Student: The target is a response regulator receiver domain-containing protein from Bacteroidota. Its sequence is: MKRKLNSILLVDDDPDDNFYHQIVINKMNMVNQIDIAANGIEALAYLKKEECVAPDIIFLDLNMPKMNGWEFLEEYKHLGISVKAKVLIVILTTSANPDDIKRAKEIEDVTGFETKPLTKELLREILEQHFQDYL
The starting antibody, heavy chain then light chain, each numbered straight along from its first residue, is: VH: QVQLQQSGPELVKPGASVKISCKASGYTFTRHSISWVKQRPGEGPEWIGRIDPKDGETSSTGKFKDKATLTADKSSNTAYIHLSSLTSEDSAVYFCARDHITFGLNYWGQGTTLTVSS VL: DIQMTQSPASLSASVGEAVTITCRLSENVNYWLAWYQQKQGKSPQLLVYRASFLREGVPSRFSGSGSGTQFSLKINSLQPEDFGTYYCQHYFSDPLTFGGGTKLEIK

Predicted starting complex, target first:
């Protein structure tokens, strides 16, 4: 029996990327809700709300104003287990240089690392590997 | 369907060079690196190195730095390993594998047997 | 280079039994460890990535666990197709290294 993911949180300041990624995700008809945070501060505020149901996946851009992806991850590690449990954090960035990959792998909360754009092909592979029971 | 198809077996003399190919299909070739792995009979796999087909950047184990040269051709979706100054120690099966940052070596070629004999 | 010690080196078991294979590493790799299965004359095949995630299509009788420097692969209720050689492999940093392998044979 197929199930949909409850929600995906896009953490990205680029409105064109957010628009494109929402189209890709919605075309797959695999997620009930897509939420957007334009930077790390908004993402933390989203996650700290008492009524927040943790997203299944966070797609996290590294380069953002106010609080970038690395700064977000530093603050994220201090959130409680009820917020963080079963959340997949996938870094989604414009290029995958070796230093960023190494830094990402040193961060316990990071599940994956991908390059933009989040294509239908890439999203399908992520869902098939991590959410087999839902597909 | 992701597939990695390697070139056929090679029988060569010591001191020679060989070039093994790995043709990728079923995915966007430039999105993922290709790793090369050596396996001698009765032994475990040994990582040689990887190449990023997008820009040609490579990383390798120091042991193979002067032995193996990794290249990729974006127009043919093919990765290559060039092995030089061959000795009997180079006799092995050589595998290519799609090297995904998150998922590891998740698709493998069928292997290419290299035999170096006098 | 991160040294990897896999145990046992060989193991005999009957269909229906459960087995556990372990992998210890000289350095902390967080969760960036994979397990592969290799049949005689074939290429290795990915079973587990990031310590505990099953590759699509791998039966649920396989499970991976651990973090840091110690990891395990468990196979519940062995099937005939499970006999072969198993390798752990880290992909935390370059160079990637493999364990020495565990040959799982029919008792």
């Amino acid at each position: 029996m197929k199930r949909k993911l409850n929600s995906i949180l896009l953490v990205d300041d680029d409105p064109d990327d957010n628009f494109y990624h929402q189209i890709v995700i919605n075309k797959m008809n695999m997620v009930n809700q897509i939420d957007i945070a334009a930077n790390g501060i908004e993402a933390l505020a989203y996650l700290k709300k008492e009524e927040c149901v943790a997203p299944d996946i966070i797609f996290l851009d590294l380069n953002m104003p106010k609080m970038n992806g690395w700064e977000f991850l530093e603050e994220y590690k201090h959130l409680g287990i009820s917020v963080k449990a079963k959340v997949l954090i996938v870094i989604l960035t414009t290029s995958a240089n070796p230093d960023d990959i190494k830094r990402a792998k040193e961060i316990e909360d990071v599940t994956g690392f991908e390059t933009k754009p989040l294509t239908k092909e890439l999203l399908r592979e992520i869902l098939e590997q991590h959410f087999q029971d839902y597909l | 369907q992701v597939q990695l198809q390697q070139s056929g077996p090679e029988l060569v003399k010591p001191g020679a060079s060989v070039k093994i190919s790995c043709k990728a299909s079923g995915y966007t070739f430039t999105r993922h690196s290709i790793s090369w792995v050596k396996q001698r009979p009765g032994e475990g796999p040994e990582w040689i190195g990887r190449i990023d087909p997008k820009d040609g950047e490579t990383s390798s184990t120091g042991k193979f730095k002067d032995k193996a040269t990794l290249t990729a051709d974006k127009s043919s979706n093919t990765a290559y390993i060039h092995l030089s100054s061959l000795t009997s120690e180079d006799s092995a099966v050589y595998f290519c594998a799609r090297d995904h940052i998150t998922f590891g070596l998740n698709y493998w070629g069928q292997g290419t047997t290299l035999t170096v004999s006098s | 280079d991160i040294q990897m010690t896999q145990s046992p080196a060989s193991l005999s078991a009957s269909v229906g039994e459960a087995v556990t294979i372990t992998c210890r590493l000289s350095e902390n790799v967080n969760y960036w460890l994979a397990w592969y299965q290799q049949k005689q004359g074939k290429s290795p095949q990915l079973l587990v990535y990031r310590a505990s995630f099953l590759r699509e299509g791998v039966p649920s009788r396989f499970s991976g666990s651990g973090s840091g420097t110690q990891f395990s692969l468990k196979i519940n209720s062995l099937q005939p197709e499970d006999f072969g050689t198993y390798y752990c492999q880290h992909y935390f940093s370059d160079p990637l290294t493999f364990g020495g392998g565990t040959k799982l044979e029919i008792k």
The effects discussed here are what a structure prediction model expects, and real binding may differ.
In the first trial, F to W at light-chain position 53 is the only replacement. Does it give better affinity for the target than the parent sequence has?

Tutor: No, the predicted affinity is poorer, so F53 stays. This CDR-L2 residue packs against target L88 and H130. W53 keeps both contacts and adds target T111, but heavy-chain F103 loses its packing on target I126. The larger ring may fit less comfortably here, though the contacts don't settle it.

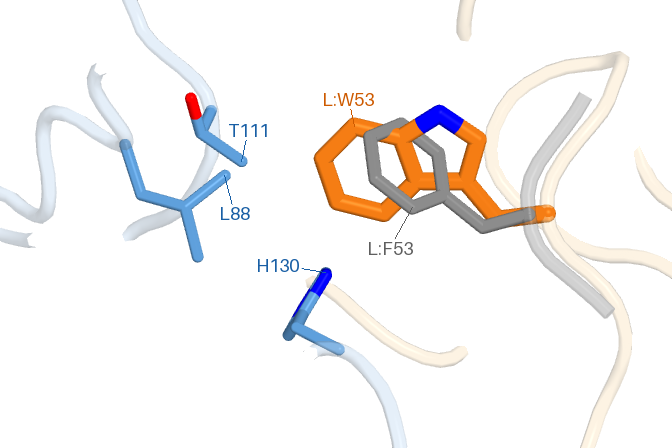
Light-chain F to W at position 53, old side chain gray and new one orange, with target L88, T111 and H130 in blue. The close-ups each come from a single predicted structure, whose polar contacts are dashed; some don't hold up in repeat predictions, and the text doesn't count them.

Student: The next trial has four light-chain replacements: Y to H at position 49, R to S at 50, E to G at 56 and F to Y at 92. How well does this version bind?

Tutor: Probably less well than before, by the prediction, so the parent sequence is unchanged. R50, in CDR-L2, uses its side chain to hydrogen-bond the backbone of target V110 and T111; S50 makes no steady contact. G56 removes a negative charge near target E128, but also a backbone hydrogen bond to Q129. H49 still bonds and packs on Q129, and Y92 still packs on target K105 and E106. Serine's short side chain probably can't replace arginine's reach, but the four effects can't be separated.

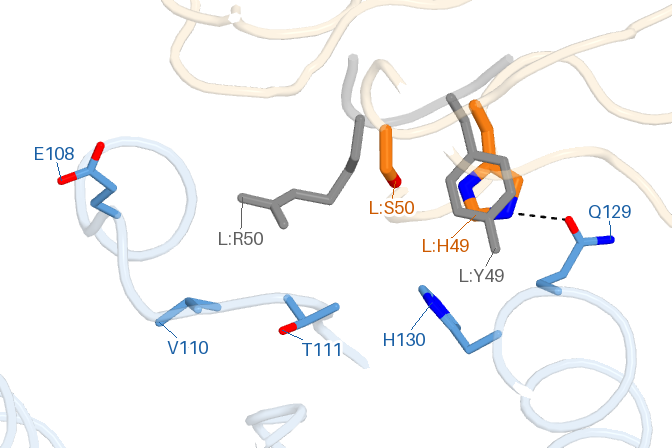
Light-chain Y to H at position 49 and R to S at position 50, with target E108, V110, T111, Q129 and H130.

Student: Now Y to N at light-chain position 49, alone. Is binding gained or reduced?

Tutor: Gained, according to the prediction, and N49 joins the parent sequence. This framework residue sits beside CDR-L2. Y49 bonds to the backbone of target Q129 and packs on Q129 and H130; N49 gives up the packing and hydrogen-bonds the Q129 side chain. Elsewhere, some hydrogen bonds appear and others vanish. A small polar side chain seems to suit polar Q129 better than a bulky ring does.

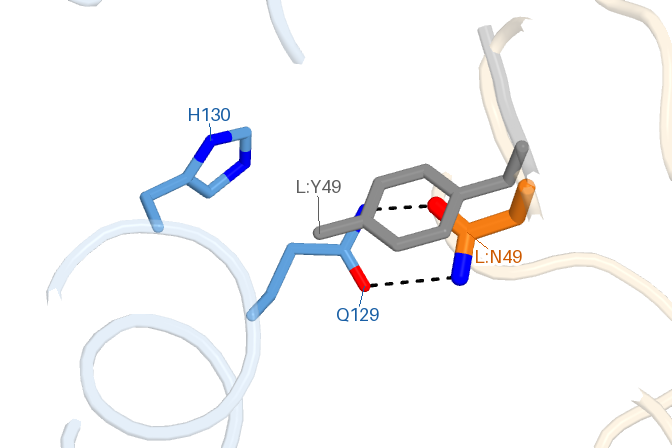
Light-chain Y to N at position 49, with target Q129 and H130.

Student: The next trial puts Y back at light-chain position 49, with three heavy-chain replacements: H to Y at 32, S to A at 33 and E to T at 57. Does that improve affinity over the parent sequence?

Tutor: No, poorer affinity is predicted, and N49 stays. Y49 recovers its packing on target Q129 and H130 and its bond to the Q129 backbone. In the heavy chain, Y32 only brushes target L122 and E125, while A33 and T57 make no steady contact. Losing N49 is a plausible cause, since the other three positions touch so little, but the trial doesn't isolate it.

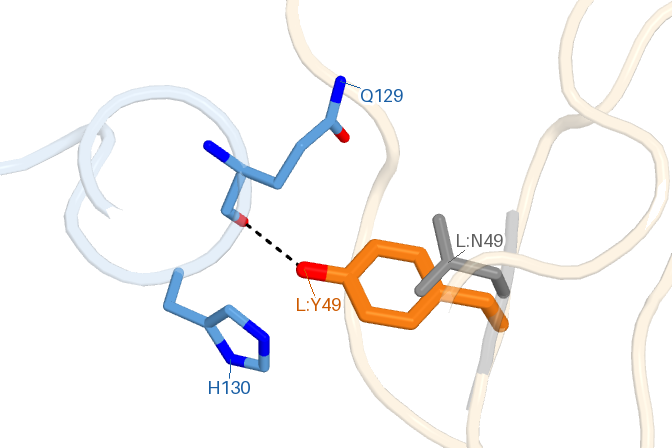
Light-chain N to Y at position 49, with target Q129 and H130.

Student: Next come Y to W at heavy-chain position 27 and, in the light chain, L to F at 54, Y to W at 91 and F to L at 92. How well does this one bind?

Tutor: Probably about as well as before, so the parent sequence is kept. In CDR-L3, W91 retains the backbone hydrogen bond to target K105, and L92 still packs on K105 but loses E106. F54 gains a backbone bond to target Q132, while N49 loses its bond to Q129. Heavy-chain W27 drops a faint contact with E121. These small gains and losses may simply offset one another.

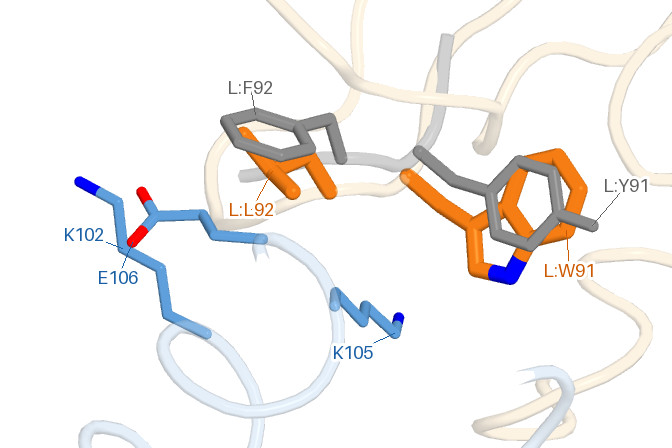
Light-chain Y to W at position 91 and F to L at position 92, with target K102, K105 and E106.

Student: Then I to M at heavy-chain position 34, E to Y at 57 and H to T at 100, with N to Y at light-chain position 49. Is binding gained or reduced?

Tutor: Reduced, and by a large margin in the prediction; nothing is carried forward. H100, in CDR-H3, lightly touches target E114 and E125, and T100 touches neither steadily. Y57 finds new packing on target P98, M34 makes no steady contact, and Y49 packs on Q129 and H130 and bonds to H130. Heavy-chain I101 loses its backbone bond to K105. These contacts don't explain so large a drop.

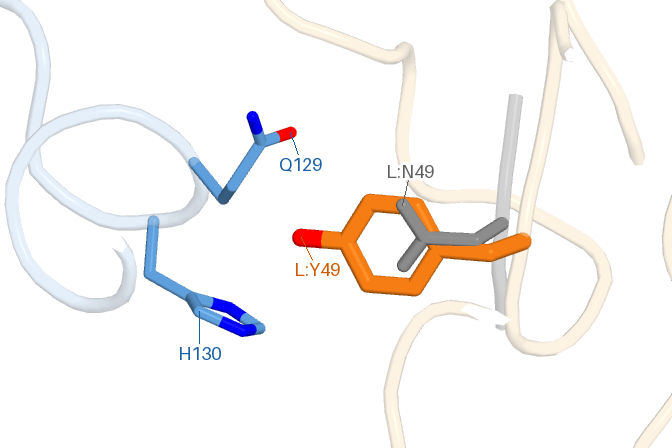
Light-chain N to Y at position 49, with target Q129 and H130.

Student: The next trial has T to A at heavy-chain position 102, with N to A at 30, Y to F at 31 and F to Y at 92 in the light chain. Is affinity better than the parent sequence's?

Tutor: No, the predicted affinity is far poorer, so all four originals stay. T102, in CDR-H3, packs on target G112 and bonds to the F113 backbone and to E114. Light-chain N30 bonds to the backbone of target K105 and E106, and Y31 lightly touches E108. The model can't place the changed binder reliably, so there are no new contacts to compare. Alanine can't form side-chain hydrogen bonds, which may contribute at positions 102 and 30.

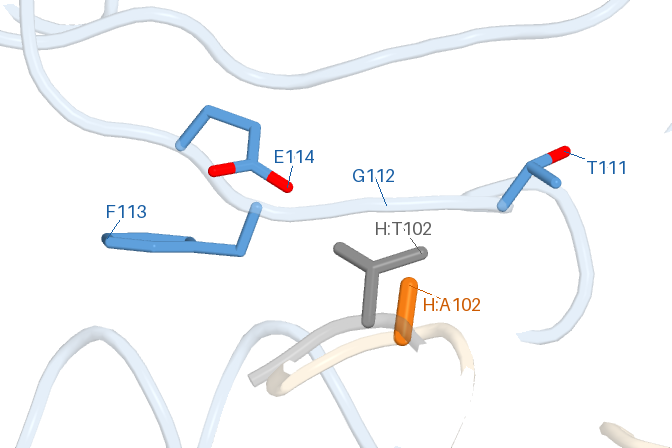
Heavy-chain T to A at position 102, with target T111, G112, F113 and E114.

Student: F to W at light-chain position 53 returns by itself, now beside N49. How well does it bind?

Tutor: Probably less well than before, so F53 remains. W53 keeps the packing on target Q129 and H130 and adds T111, yet the prediction still falls. As an inference, extra ring surface alone isn't enough at this position.

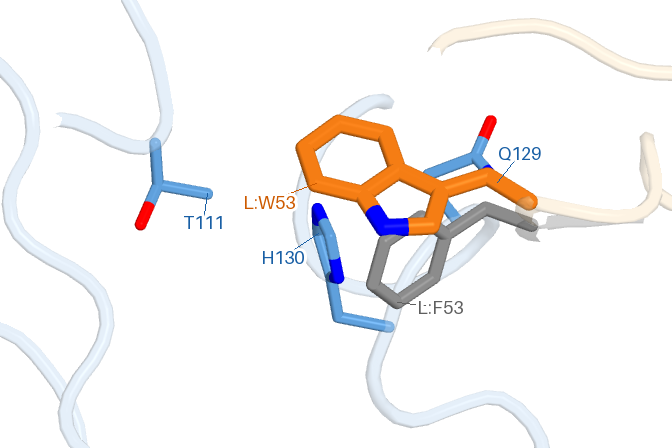
Light-chain F to W at position 53, with target T111, Q129 and H130.

Student: Next are R to K at heavy-chain position 31 and F to W at 103, plus L to G at 54 and F to I at 92 in the light chain. Gained or reduced?

Tutor: Reduced, the model predicts, and the parent sequence stands. K31, in CDR-H1, keeps arginine's bonds to the backbone of target T115 and P117 and adds one to the T115 side chain. W103, in CDR-H3, still packs on E125 and Q129 and adds I126. I92 keeps K105 but loses E106, and G54 touches Q129 as faintly as L54 does. The contacts mostly survive, so they don't explain the decline.

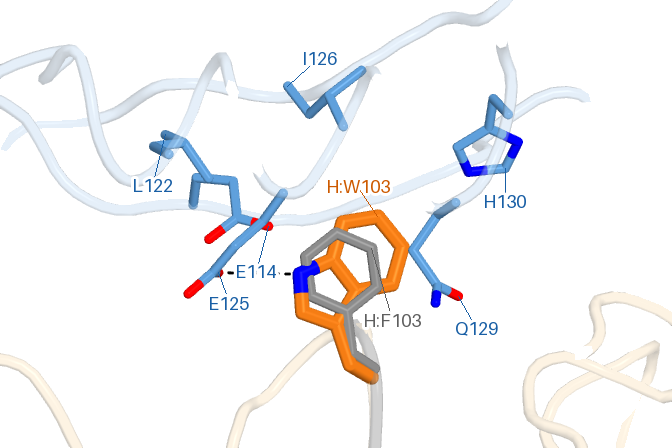
Heavy-chain F to W at position 103, with target E114, L122, E125, I126, Q129 and H130.

Student: Now a single replacement, Y to V at heavy-chain position 27. Does it give better affinity?

Tutor: No, about equal affinity is predicted, and Y27 is retained. At this CDR-H1 position, tyrosine only grazes target E121, and valine makes no steady contact. There is probably too little contact here for the loss to matter.

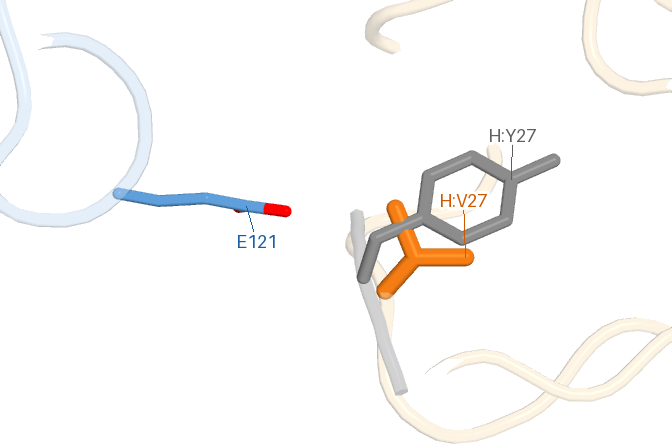
Heavy-chain Y to V at position 27, with target E121.

Student: And R to M at heavy-chain position 31 with N to H at light-chain position 49? How well does that pair bind?

Tutor: Probably less well than before, so R31 and N49 both stay. M31 swaps the bonds to the backbone of target T115 and P117 for packing on K116 and P117. H49 keeps the bond to Q129 and adds packing there, while light-chain R50 loses its bond to the V110 backbone. Methionine's uncharged, weakly polar side chain is likely a poor substitute for arginine's hydrogen bonding, but the two replacements aren't separated.

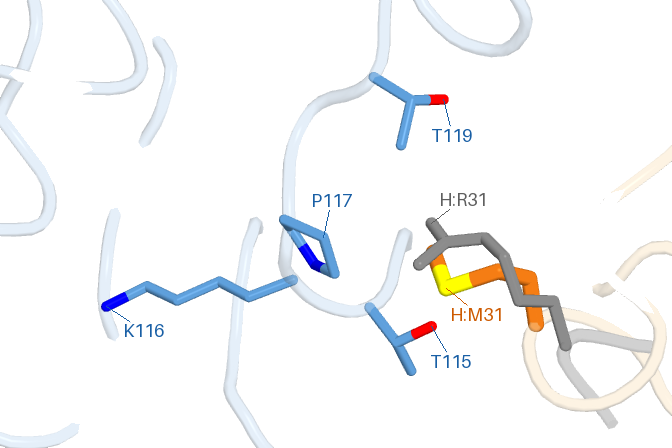
Heavy-chain R to M at position 31, with target T115, K116, P117 and T119.

Student: The next trial pairs F to Y at heavy-chain position 103 with S to D at light-chain position 93. Is binding gained or reduced?

Tutor: Gained, by the prediction, and both enter the parent sequence. Y103 packs on target Q129 and H130 and hydrogen-bonds H130, though F103's packing on E125 goes. In CDR-L3, S93 has no steady contact, whereas D93 forms a salt bridge with target K102. Opposite charges offer a reasonable explanation at position 93, but credit can't be divided between the two.

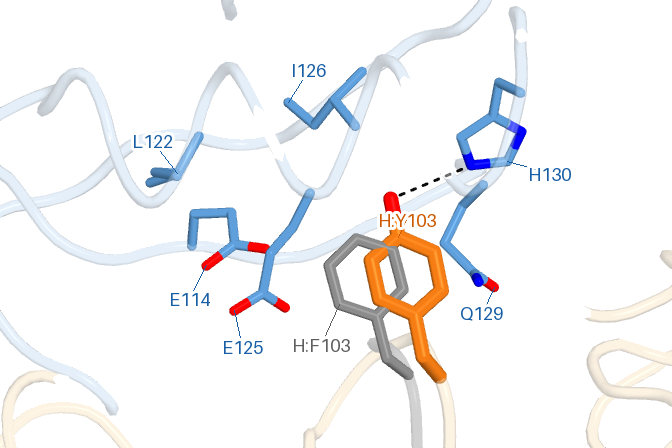
Heavy-chain F to Y at position 103, with target E114, L122, E125, I126, Q129 and H130.

Student: Now four light-chain replacements: N to E at position 30, L to Q at 54, F to E at 92 and D to E at 93. Does affinity improve on the parent sequence?

Tutor: No, far poorer affinity is predicted, so none is kept. The parent has N30 bonded to the K105 backbone, L54 bonded through its own backbone to Q132, F92 packed on K105 and E106, and D93 paired with K102. The model finds no dependable placement for the new version. Putting a negative charge at position 92, near target E106, may be unfavorable, but the trial can't single it out.

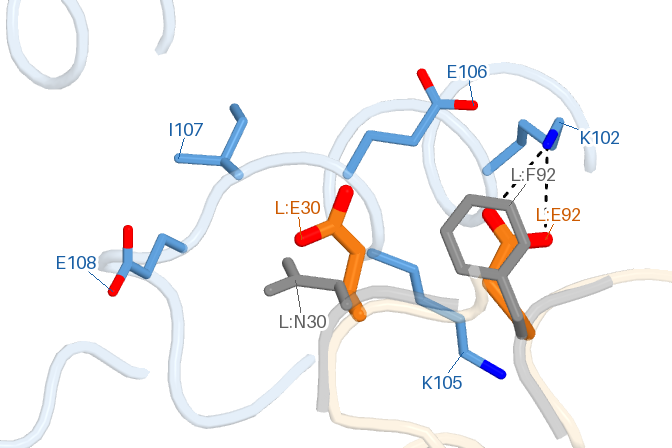
Light-chain N to E at position 30 and F to E at position 92, with target K102, K105, E106, I107 and E108.

Student: Next is R to Y at heavy-chain position 31, with Y to N at 31, N to Q at 49 and F to Y at 53 in the light chain. How well does it bind?

Tutor: Probably far less well than before, and the parent sequence is unchanged. Heavy-chain Y31 loses the bonds to the T115 and P117 backbone and packs on target T119 instead. Light-chain N31 loses both the bond and the packing on E108. Q49 still bonds to Q129, and Y53 still packs on H130. The lost polar contacts at the two position 31 sites may explain much of the fall.

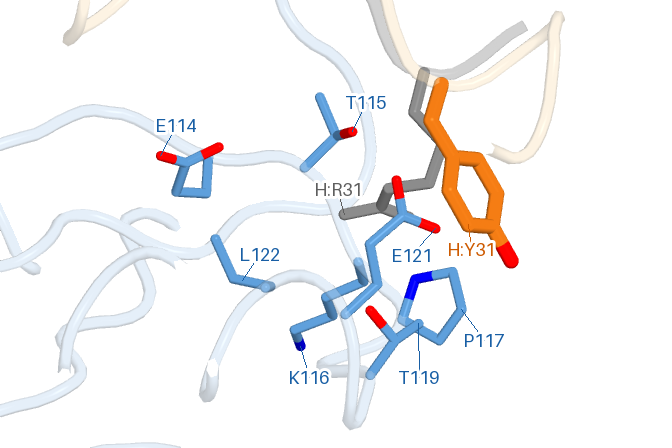
Heavy-chain R to Y at position 31, with target E114, T115, K116, P117, T119, E121 and L122.

Student: Then K to R at heavy-chain position 54, with F to W at 53, L to Y at 54 and R to N at 55 in the light chain. Gained or reduced?

Tutor: Gained, in the prediction, and all four are carried forward. W53 packs on target T111 as well as H130. Y54 moves its backbone hydrogen bond from Q132 to Q129. Heavy-chain R54 only skims T94 and T115, and N55 gives up a slight contact with Q129 and Q132. Light-chain E56 also loses packing on E128 and Q132. The contacts don't show which replacement helps, and W53 alone is predicted to weaken binding in both earlier parents.

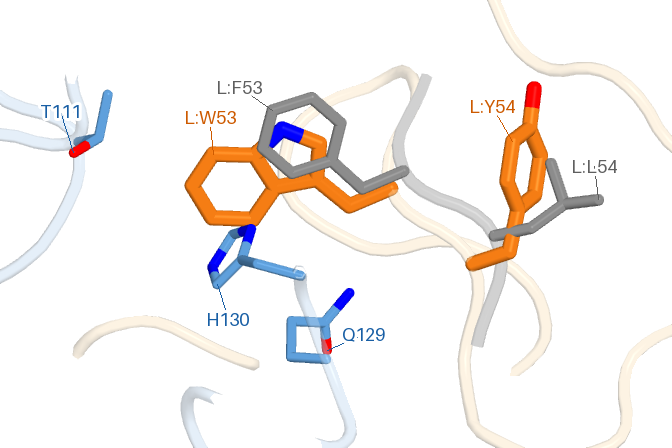
Light-chain F to W at position 53 and L to Y at position 54, with target T111, Q129 and H130.

Student: Which design is best overall?

Tutor: This last one, predicted to be far better than the starting antibody: VH: QVQLQQSGPELVKPGASVKISCKASGYTFTRHSISWVKQRPGEGPEWIGRIDPRDGETSSTGKFKDKATLTADKSSNTAYIHLSSLTSEDSAVYFCARDHITYGLNYWGQGTTLTVSS VL: DIQMTQSPASLSASVGEAVTITCRLSENVNYWLAWYQQKQGKSPQLLVNRASWYNEGVPSRFSGSGSGTQFSLKINSLQPEDFGTYYCQHYFDDPLTFGGGTKLEIK

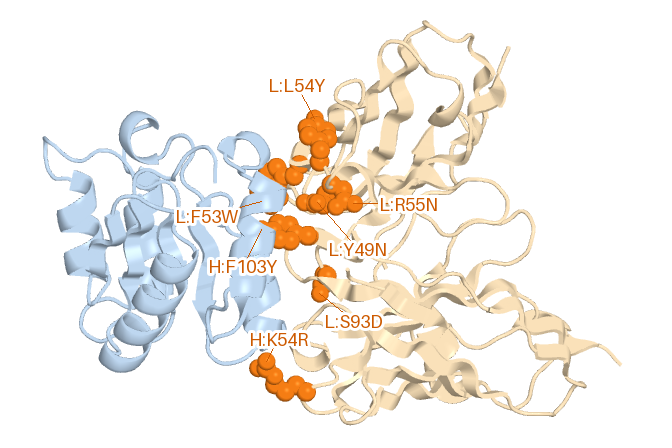
The whole final complex, target pale blue and binder pale orange, with the side chains that differ from the start as orange spheres.

Student: So what does this target want from a binder?

Tutor: The predictions favor polar anchors around a packed center. In the heavy chain, keep R31 for the T115 and P117 backbone: K, M and Y all appear in weaker designs, though always with other replacements. Keep T102 against G112 and F113, and R98, never varied, opposite E125. Y103 is favored over F or W, with the doubt that its partners change too.

In the light chain, N49 has the clearest support: it improves the prediction alone, and no design replacing it does better. R50 suits the V110 and T111 backbone, and N30 and Y31 suit K105 and E108. At position 92, keep F, which packs on K105 and E106; L is tolerated in one mixture, while E appears in a far weaker one. D93 suits positively charged K102.

Avoid trading these polar anchors for side chains that can't hydrogen-bond, and avoid judging a replacement by added packing alone. W53 is the caution: favor it only with its companions in the final design. Heavy-chain position 27 matters little.